Side-chain replacements in a minibinder against the terminase small subunit

The target is the terminase small subunit.

Target sequence: MPVPGRPPKPQGMAVHRGKSNHEWTEVDDVPFDGGPRLTGLRGNGDEWSDRVRQKWQTWRRMPHCILWTDSDWEYAFDTLELVARFHSGGRTGGTGTAQEIRQREAQMGTTVDSRRALRIRYVDPKKPAPLAVVKNADDYRDL

Starting binder sequence: QSVDKTMRRGALALMDEPEMALAPDSDPRVVQAREVLDAAKAGDRAGFLRLFDAYFARFNSKPDTRYVRRVRRVVQ

The two are predicted to dock like this:
Amino acid sequence: MPVPGRPPKPQGMAVHRGKSNHEWTEVDDVPFDGGPRLTGLRGNGDEWSDRVRQKWQTWRRMPHCILWTDSDWEYAFDTLELVARFHSGGRTGGTGTAQEIRQREAQMGTTVDSRRALRIRYVDPKKPAPLAVVKNADDYRDL
Amino acid sequence: QSVDKTMRRGALALMDEPEMALAPDSDPRVVQAREVLDAAKAGDRAGFLRLFDAYFARFNSKPDTRYVRRVRRVVQ
């Protein structure tokens, strides 16, 4: 078979060091204001506790939520339902529920270390461009 | 359920209005819905009814009128 042969391509796949130095996603360190508000009730018709409501308020205002699309918000909502179940149902599923919440929060960047792992960095917004270039005007112009 | 629970659920139903979903925290609709909820949490029946009615009068909301009547009936 006169096939040109498998290409050995280790070096063709190398990442240029200069380009890799800028893998961080920089996000202005201001509370995000475009996130959906929590529903009035849980999916099962129960009330959210005040503690769980406050947790949603904290999550929805994280600066890097400017990067989120609808599916990210659905993922966050499902995670909050797990949190509510963990708080109110005791340890149903026990360690498994707590572990699932921690894994999901790492994907959501809710901690300093998880944001570092996601390559998300908050930056000082006091040096805006001369012309405002906003992807979500409400996030940068309100107030 | 109890009167207090009915007041809280009445206030929480305002949070599910479509106009609320992406409203900023400073939006007058959000602020007043929170005041209704705060009155409900305080067990303040008269304050709740006043703020609940004022909410609908101010924002000209078109809620399910059977639901609104039920809340008023139970709380009064």
């Amino acid at each position: 078979m006169p096939v040109p042969g498998r290409p050995p391509k280790p070096q063709g796949m190398a990442v240029h060091r200069g380009k890799s130095n800028h893998e961080w996603t920089e996000v202005d360190d201001v509370p995000f204001d475009g996130g959906p508000r929590l529903t009035g009730l849980r999916g099962n018709g129960d009330e959210w506790s005040d503690r769980v409501r406050q947790k949603w308020q904290t999550w929805r205002r994280m600066p890097h939520c400017i990067l989120w699309t609808d599916s990210d918000w659905e993922y966050a909502f499902d995670t909050l339902e797990l949190v509510a179940r963990f708080h109110s149902g005791g340890r149903t599923g026990g360690t498994g529920t707590a572990q699932e919440i921690r894994q999901r929060e790492a994907q959501m960047g809710t901690t300093v270390d998880s944001r570092r792992a996601l390559r998300i960095r908050y930056v000082d917004p006091k040096k805006p461009a001369p012309l405002a270039v906003v992807k979500n005007a409400d996030d940068y112009r309100d107030l | 359920q109890s009167v207090d629970k009915t007041m809280r659920r009445g206030a929480l139903a305002l949070m599910d209005e479509p106009e609320m979903a992406l409203a900023p925290d400073s939006d007058p609709r959000v602020v007043q819905a929170r005041e209704v909820l705060d009155a409900a949490k305080a067990g303040d029946r008269a304050g709740f009814l006043r703020l609940f009615d004022a909410y609908f009068a101010r924002f000209n909301s078109k809620p399910d009128t059977r639901y609104v009547r039920r809340v008023r009936r139970v709380v009064q």

All structures and binding outcomes described here are computed predictions, not measurements.

Round 1. What do K5→E and A21→P do to the starting binder, the first incumbent? Result: The pair is predicted to be severely damaging and is dropped. Binder K5, in helix 1, only grazes target E47, while binder A21, in helix 2, forms a backbone-to-backbone hydrogen bond with target R37. The variant cannot be placed reliably on the target. Proline lacks an amide hydrogen and may disrupt that pairing, although a new negative charge near E47 could also contribute.

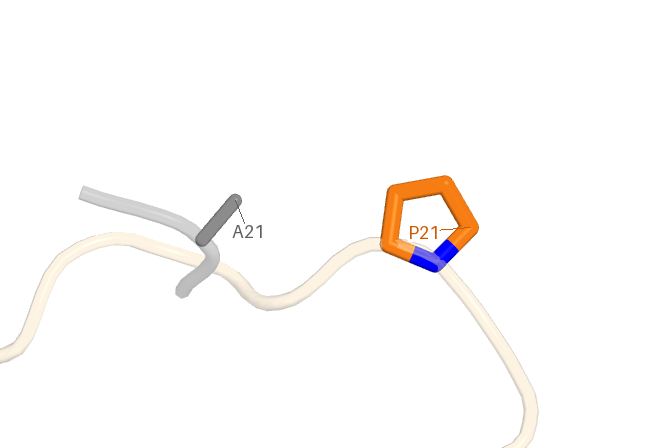
Close-up of A21→P, with the old side chain gray and the new one orange; target residues, blue where shown, are too distant to appear here. Here and below, any dashes link polar atoms that lie close in one sampled model; the description keeps to bonds found in a majority of the models.

Round 2. How does the binder fare with M20→E and L22→Y, both in helix 2? Result: Predicted affinity is far lower, so the incumbent stays. Binder M20 lightly touches target R37, and binder L22 rests against target P36. No dependable binding arrangement emerges for the variant. Trading two hydrophobic side chains for an acid and a bulky aromatic may unsettle this segment, but their effects cannot be separated.

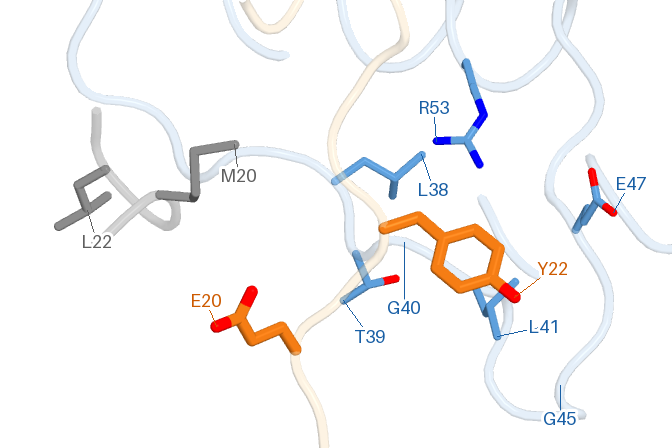
M20→E and L22→Y, with target L38 to L41, G45, E47 and R53.

Round 3. What follows from M15→I, in the loop after helix 1? Result: This replacement is expected to reduce affinity and is not kept. Methionine brushes target L38 and G40, whereas isoleucine brushes only L38. Elsewhere, binder R9 gains packing against target L41 and a salt bridge to target E47, so the contacts do not readily explain the decline. The loop may prefer a flexible, unbranched side chain.

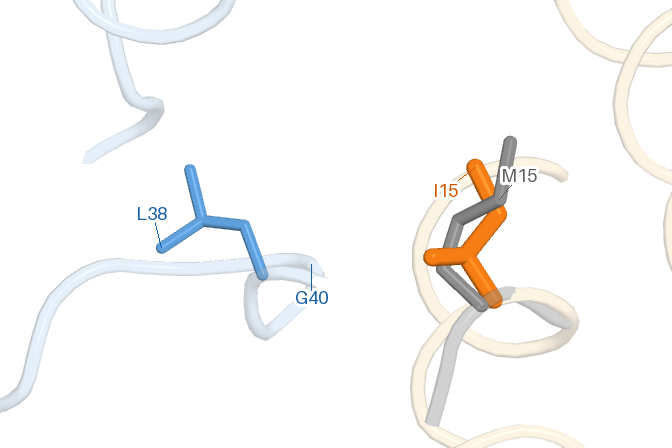
M15→I, with target L38 and G40.

Round 4. What is the effect of T65→S, in helix 5? Result: It is predicted to be tolerated, with essentially no change, and the incumbent keeps T65. Neither threonine nor the smaller serine makes a lasting contact with the target, which probably explains the indifference. Binder R9 gains a salt bridge to target E47 without evident benefit.

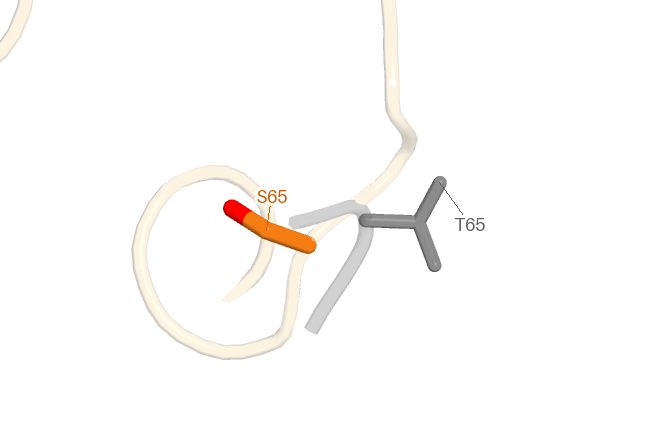
T65→S, with no target residue near enough to be drawn.

Round 5. How does the loop replacement D16→N affect the design? Result: It is predicted to be advantageous, and this variant becomes the incumbent. Aspartate hydrogen-bonds to the backbone of target G40, while asparagine bonds to the backbones of both G40 and L41. A neutral amide can donate as well as accept hydrogen bonds, which may suit this target loop better than a carboxylate. Binder M20 also gains a backbone hydrogen bond to target R37. The improvement comes even though binder D25 loses its hydrogen bond to target Q57 and its salt bridges to target R60 and R61.

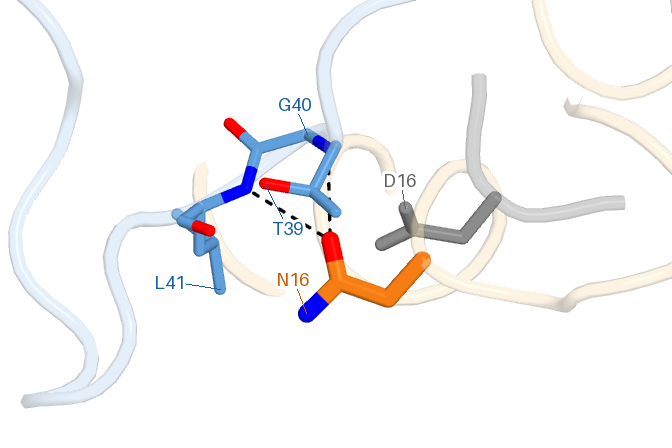
D16→N, with target T39, G40 and L41.

Round 6. What happens when L12→R is combined with N16→F? Result: The combination is expected to reduce affinity sharply, and the incumbent stands. Binder L12, in helix 1, lies against target G40, L41 and E47, and binder N16 bonds to the backbone of the same loop. The variant has no trustworthy placement. Arginine puts charge at a packing position and phenylalanine has no side-chain hydrogen-bonding group, so either could be responsible.

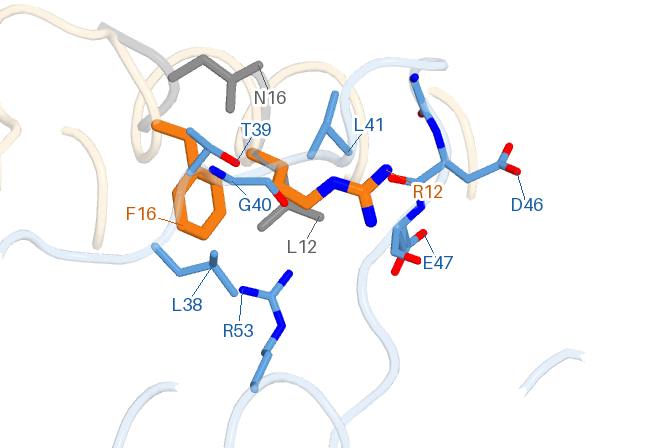
L12→R and N16→F, with target L38 to L41, G45 to E47 and R53.

Round 7. Where do A21→Y and L22→D leave the binder? Result: Predicted affinity is lower, and neither is carried forward. Binder Y21 preserves the backbone pairing with target R37 and adds packing against target P36, while binder P24 gains a backbone hydrogen bond to R37. However, binder D22 only skims P36, where leucine sits snugly. Losing that hydrophobic contact may outweigh the gains, though tyrosine could carry its own cost.

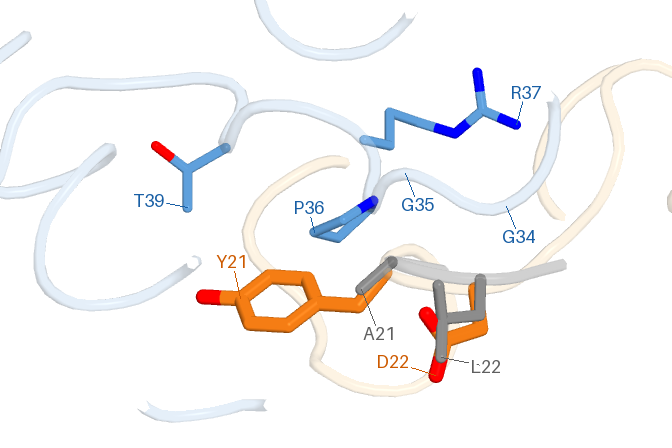
A21→Y and L22→D, with target G34 to R37 and T39.

Round 8. What comes of R8→F and L12→N, a turn apart on helix 1? Result: They are predicted to be highly damaging and are discarded. In the incumbent, R8 lies along target E47 and forms a salt bridge with it, while binder L12 covers target G40, L41 and E47. The variant's position on the target is uncertain. Phenylalanine cannot supply the charge and asparagine offers less nonpolar surface, which plausibly loosens this helix's hold.

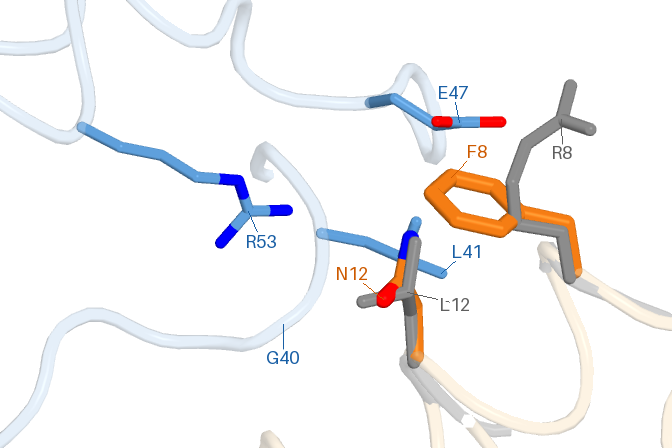
R8→F and L12→N, with target G40, L41, E47 and R53.

Round 9. How does the design respond to R9→F with A13→I, also on helix 1? Result: Predicted affinity is much lower, leaving the incumbent in place. Binder R9 hydrogen-bonds to the backbone of target G45 and forms a salt bridge with target D46, while binder A13 just reaches target L41. No convincing complex is obtained. Phenylalanine can make neither polar interaction, and isoleucine might crowd L41.

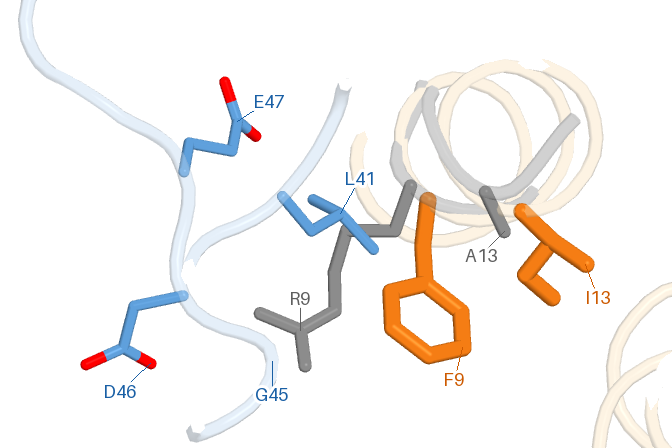
R9→F and A13→I, with target L41, G45, D46 and E47.

Round 10. What do the adjacent replacements M20→E and A21→E bring? Result: They are expected to reduce affinity greatly and are set aside. Both original residues hydrogen-bond to target R37 through their backbones, and the variant finds no reliable fit. Acids might seem natural partners for an arginine, but these bonds depend on main-chain geometry, which two neighbouring negative charges may disturb.

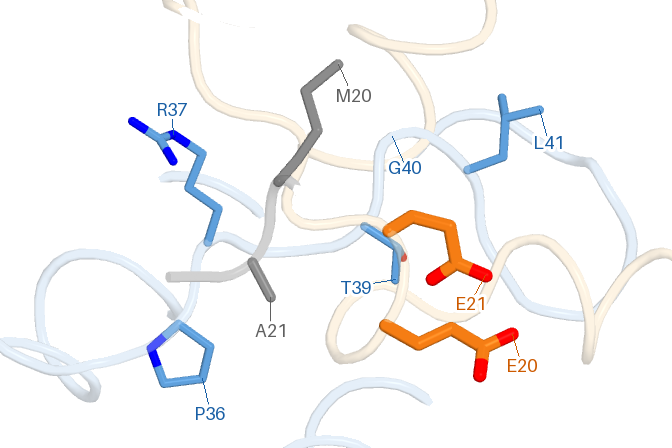
M20→E and A21→E, with target P36, R37 and T39 to L41.

Round 11. What is the outcome of N16→S together with M20→W? Result: Predicted affinity is higher, and both replacements enter the incumbent. Serine gives up asparagine's hydrogen bonds to target G40 and L41 and has no persistent target contact. Tryptophan retains the backbone hydrogen bond to target R37 and adds packing against R37 and L38. Its broad ring suits the nonpolar parts of arginine and leucine and is a plausible source of the gain, but neither replacement is tested alone.

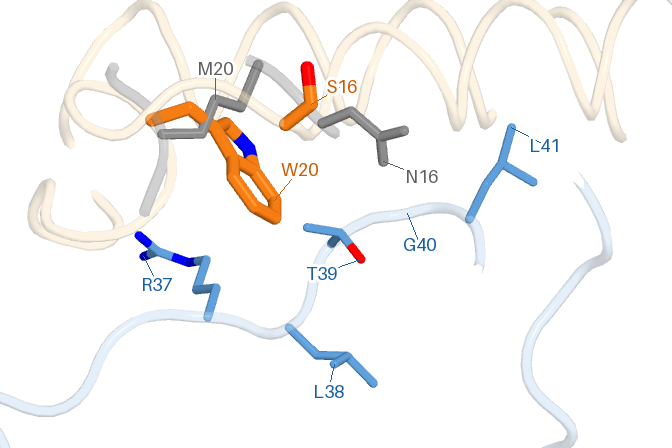
N16→S and M20→W, with target R37 to L41.

Round 12. How do R8→K and A21→S compare with the incumbent? Result: The pair is predicted to be damaging and is not adopted. Lysine keeps both the packing and the salt bridge with target E47, and serine keeps the backbone pairing with target R37. These unchanged contacts do not explain the loss, so preserving an interaction's type does not guarantee the same predicted affinity.

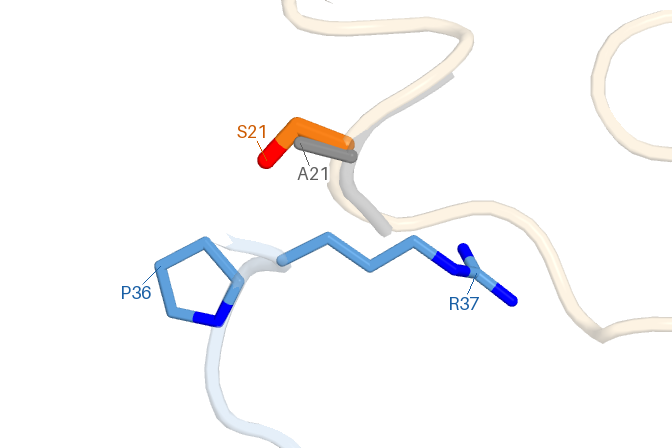
A21→S, with target P36 and R37.

Round 13. What does the loop replacement M15→R do? Result: It is expected to reduce affinity steeply, so methionine stays. In the incumbent, M15 shares a backbone-to-backbone hydrogen bond with target G40. The variant sits differently on the target and lacks that bond, with binder R15 pressed against target R53. Bringing two positive charges together is probably unfavorable, as may be the altered arrangement itself.

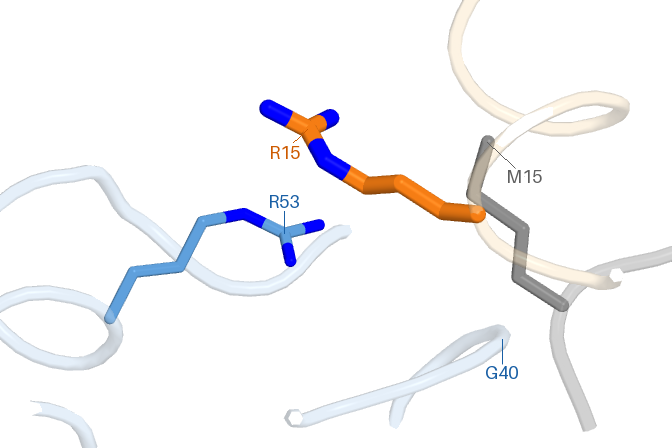
M15→R, with target G40 and R53.

Round 14. What follows when R9→Y accompanies V30→E? Result: Predicted affinity is far lower, and the incumbent is unchanged. Binder R9 engages the backbone of target G45 and the charge of target D46, while binder V30, in helix 3, leans on target R37. The variant cannot be positioned with confidence. Tyrosine cannot form the salt bridge, and glutamate, despite a charge complementary to R37, may be a poor substitute for valine's compact packing.

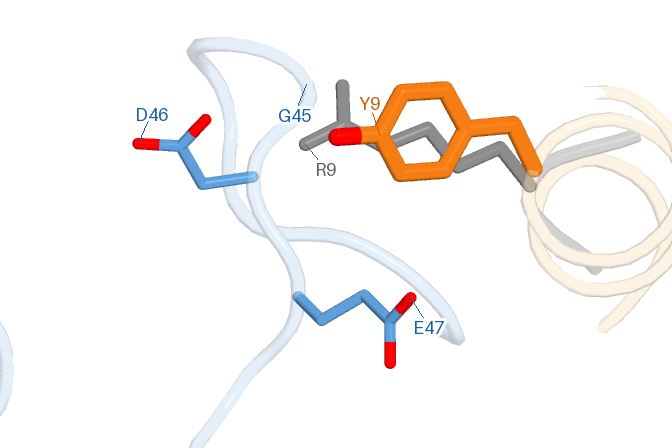
R9→Y, with target G45, D46 and E47.

Round 15. How does the binder fare with L12→M and A21→W? Result: Together they are predicted to be strongly damaging, and both are dropped. The incumbent has L12 against target G40, L41 and E47, and its A21 pairs with the backbone of target R37. No well-defined binding mode remains. Both new residues are hydrophobic, so shape or bulk is a likelier cause than polarity.

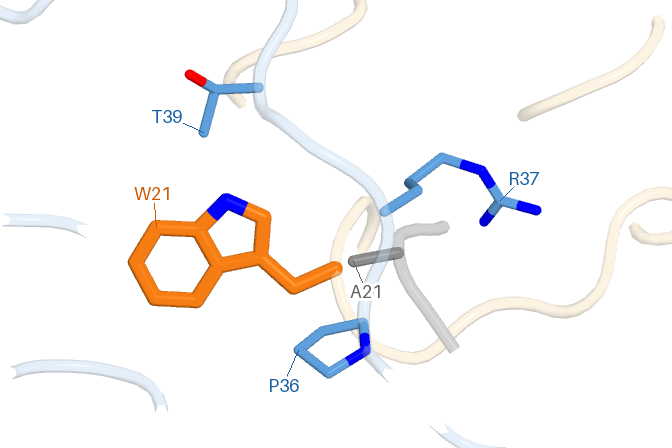
A21→W, with target P36, R37 and T39.

Round 16. What is the effect of L12→F with L22→T? Result: Predicted affinity is very much lower, so both leucines remain. Binder F12 still contacts target G40, L41 and E47 and also reaches target R53. Binder T22 loses leucine's packing against target P36 and merely grazes target R37. As in round 7, a shorter, polar residue at position 22 accompanies a decline, suggesting that the P36 contact matters, although phenylalanine may share the blame.

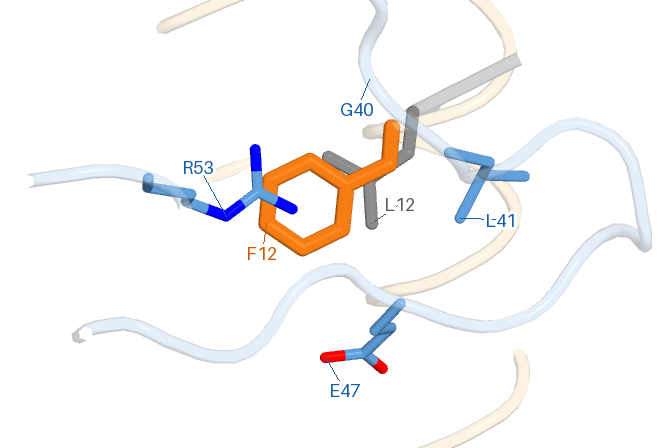
L12→F, with target G40, L41, E47 and R53.

Round 17. What happens with two loop replacements, S16→V and D25→S? Result: They are expected to reduce affinity and are not retained. Valine makes glancing contact with target T39 and G40, where binder S16 has no steady partner. At binder position 25, the salt bridge to target R37 becomes a hydrogen bond from a neutral side chain. The lost charge pairing is a reasonable explanation, but branched valine could also strain its loop.

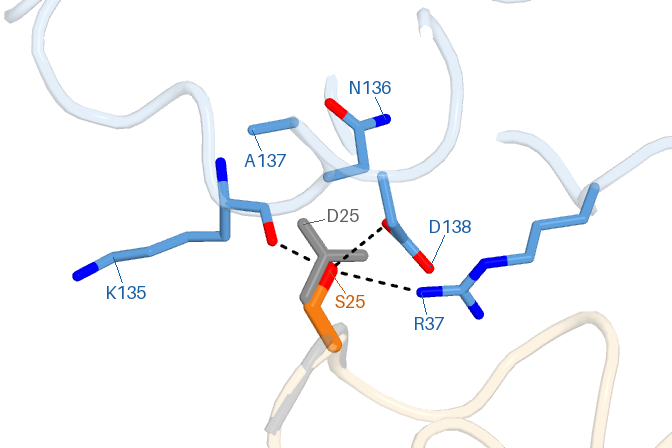
D25→S, with target R37 and K135 to D138.

Round 18. How does M15→W, made alone, affect the design? Result: It is predicted to be severely damaging, and the incumbent holds. Binder W15 maintains the backbone bond with target G40 and adds packing against target R37, but binder W20 loses its contact with target L38. The two large rings may compete for room around R37, so that the new contact comes at the expense of an existing one.

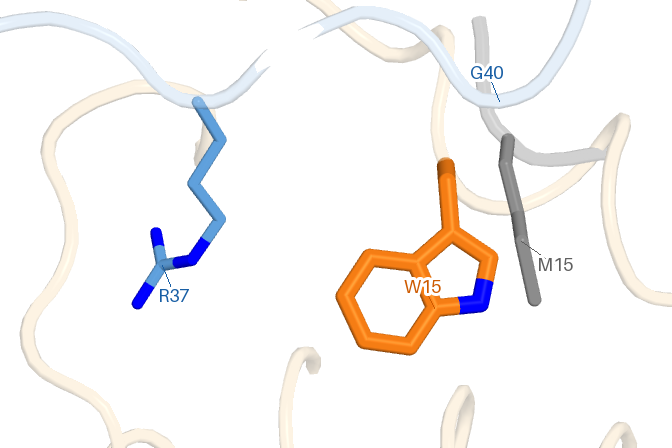
M15→W, with target R37 and G40.

Round 19. What comes of R9→G combined with A21→W? Result: Predicted affinity is far lower, and neither is kept. Glycine forfeits arginine's bonds to target G45 and D46. Binder W21 keeps the backbone pairing with target R37 and nestles against target P36, W56, W73 and F77, but the binder shifts. Its W20 trades packing against target L38 for a hydrogen bond to that residue's backbone, and binder R34 approaches the like charge of target R37. These costs appear to outweigh the added aromatic contact.

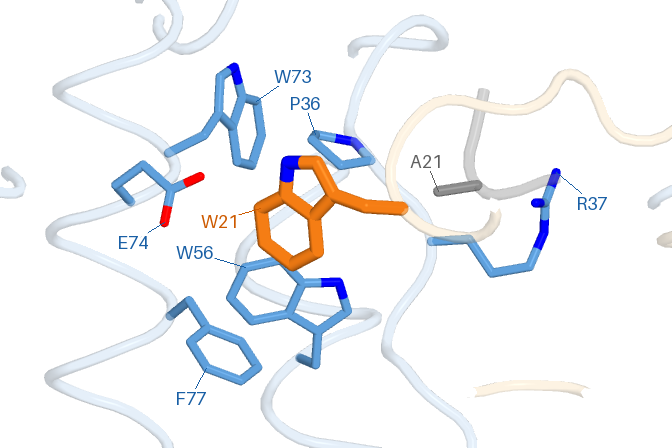
A21→W, with target P36, R37, W56, W73, E74 and F77.

The best design overall is the incumbent from round 11. It differs from the start by D16→S, reached by way of asparagine, and M20→W. Its predicted affinity is far higher than that of the starting binder, and its interface is modelled with confidence.

Final binder sequence: QSVDKTMRRGALALMSEPEWALAPDSDPRVVQAREVLDAAKAGDRAGFLRLFDAYFARFNSKPDTRYVRRVRRVVQ

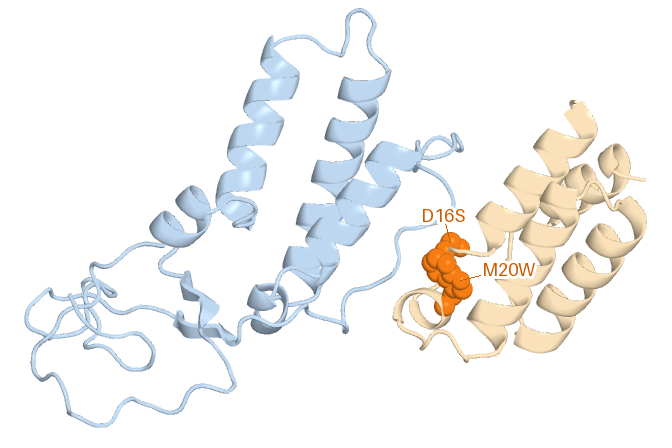
The whole final complex, with the target pale blue, the binder pale orange and the side chains changed by D16→S and M20→W as orange spheres.

The predictions favor a binder that follows the target loop from P36 to E47, combining backbone hydrogen bonds with a few well-placed side chains. On binder helix 1, they favor arginine at position 8 for target E47, arginine at 9 for target G45 and D46, and leucine at 12 against target G40, L41 and E47. Binder position 15 bonds to target G40 through its backbone, and methionine there outperforms isoleucine, arginine and tryptophan. Position 16 appears to suit a small, neutral, polar residue: asparagine improves on aspartate, and serine serves alongside W20.

Target R37 is the hub of the interface. It takes hydrogen bonds from the backbones of binder W20, A21 and A23, a salt bridge from binder D25 and packing from binder V30. The favored arrangement has a broad aromatic at binder position 20 against target R37 and L38, a small alanine at 21, a hydrophobic leucine at 22 against target P36, an acid at 25 and a compact nonpolar residue at 30. Most of these preferences rest on paired replacements and remain inferences.

The predictions argue against removing the arginines at binder positions 8 and 9, making 12 or 22 polar, placing acids at 20 to 22 or proline at 21, and bringing positive charge close to target R53. They also discourage adding bulk simply to gain contacts, since every variant with an aromatic at binder position 12, 15 or 21 has lower predicted affinity, even when the new ring touches more of the target.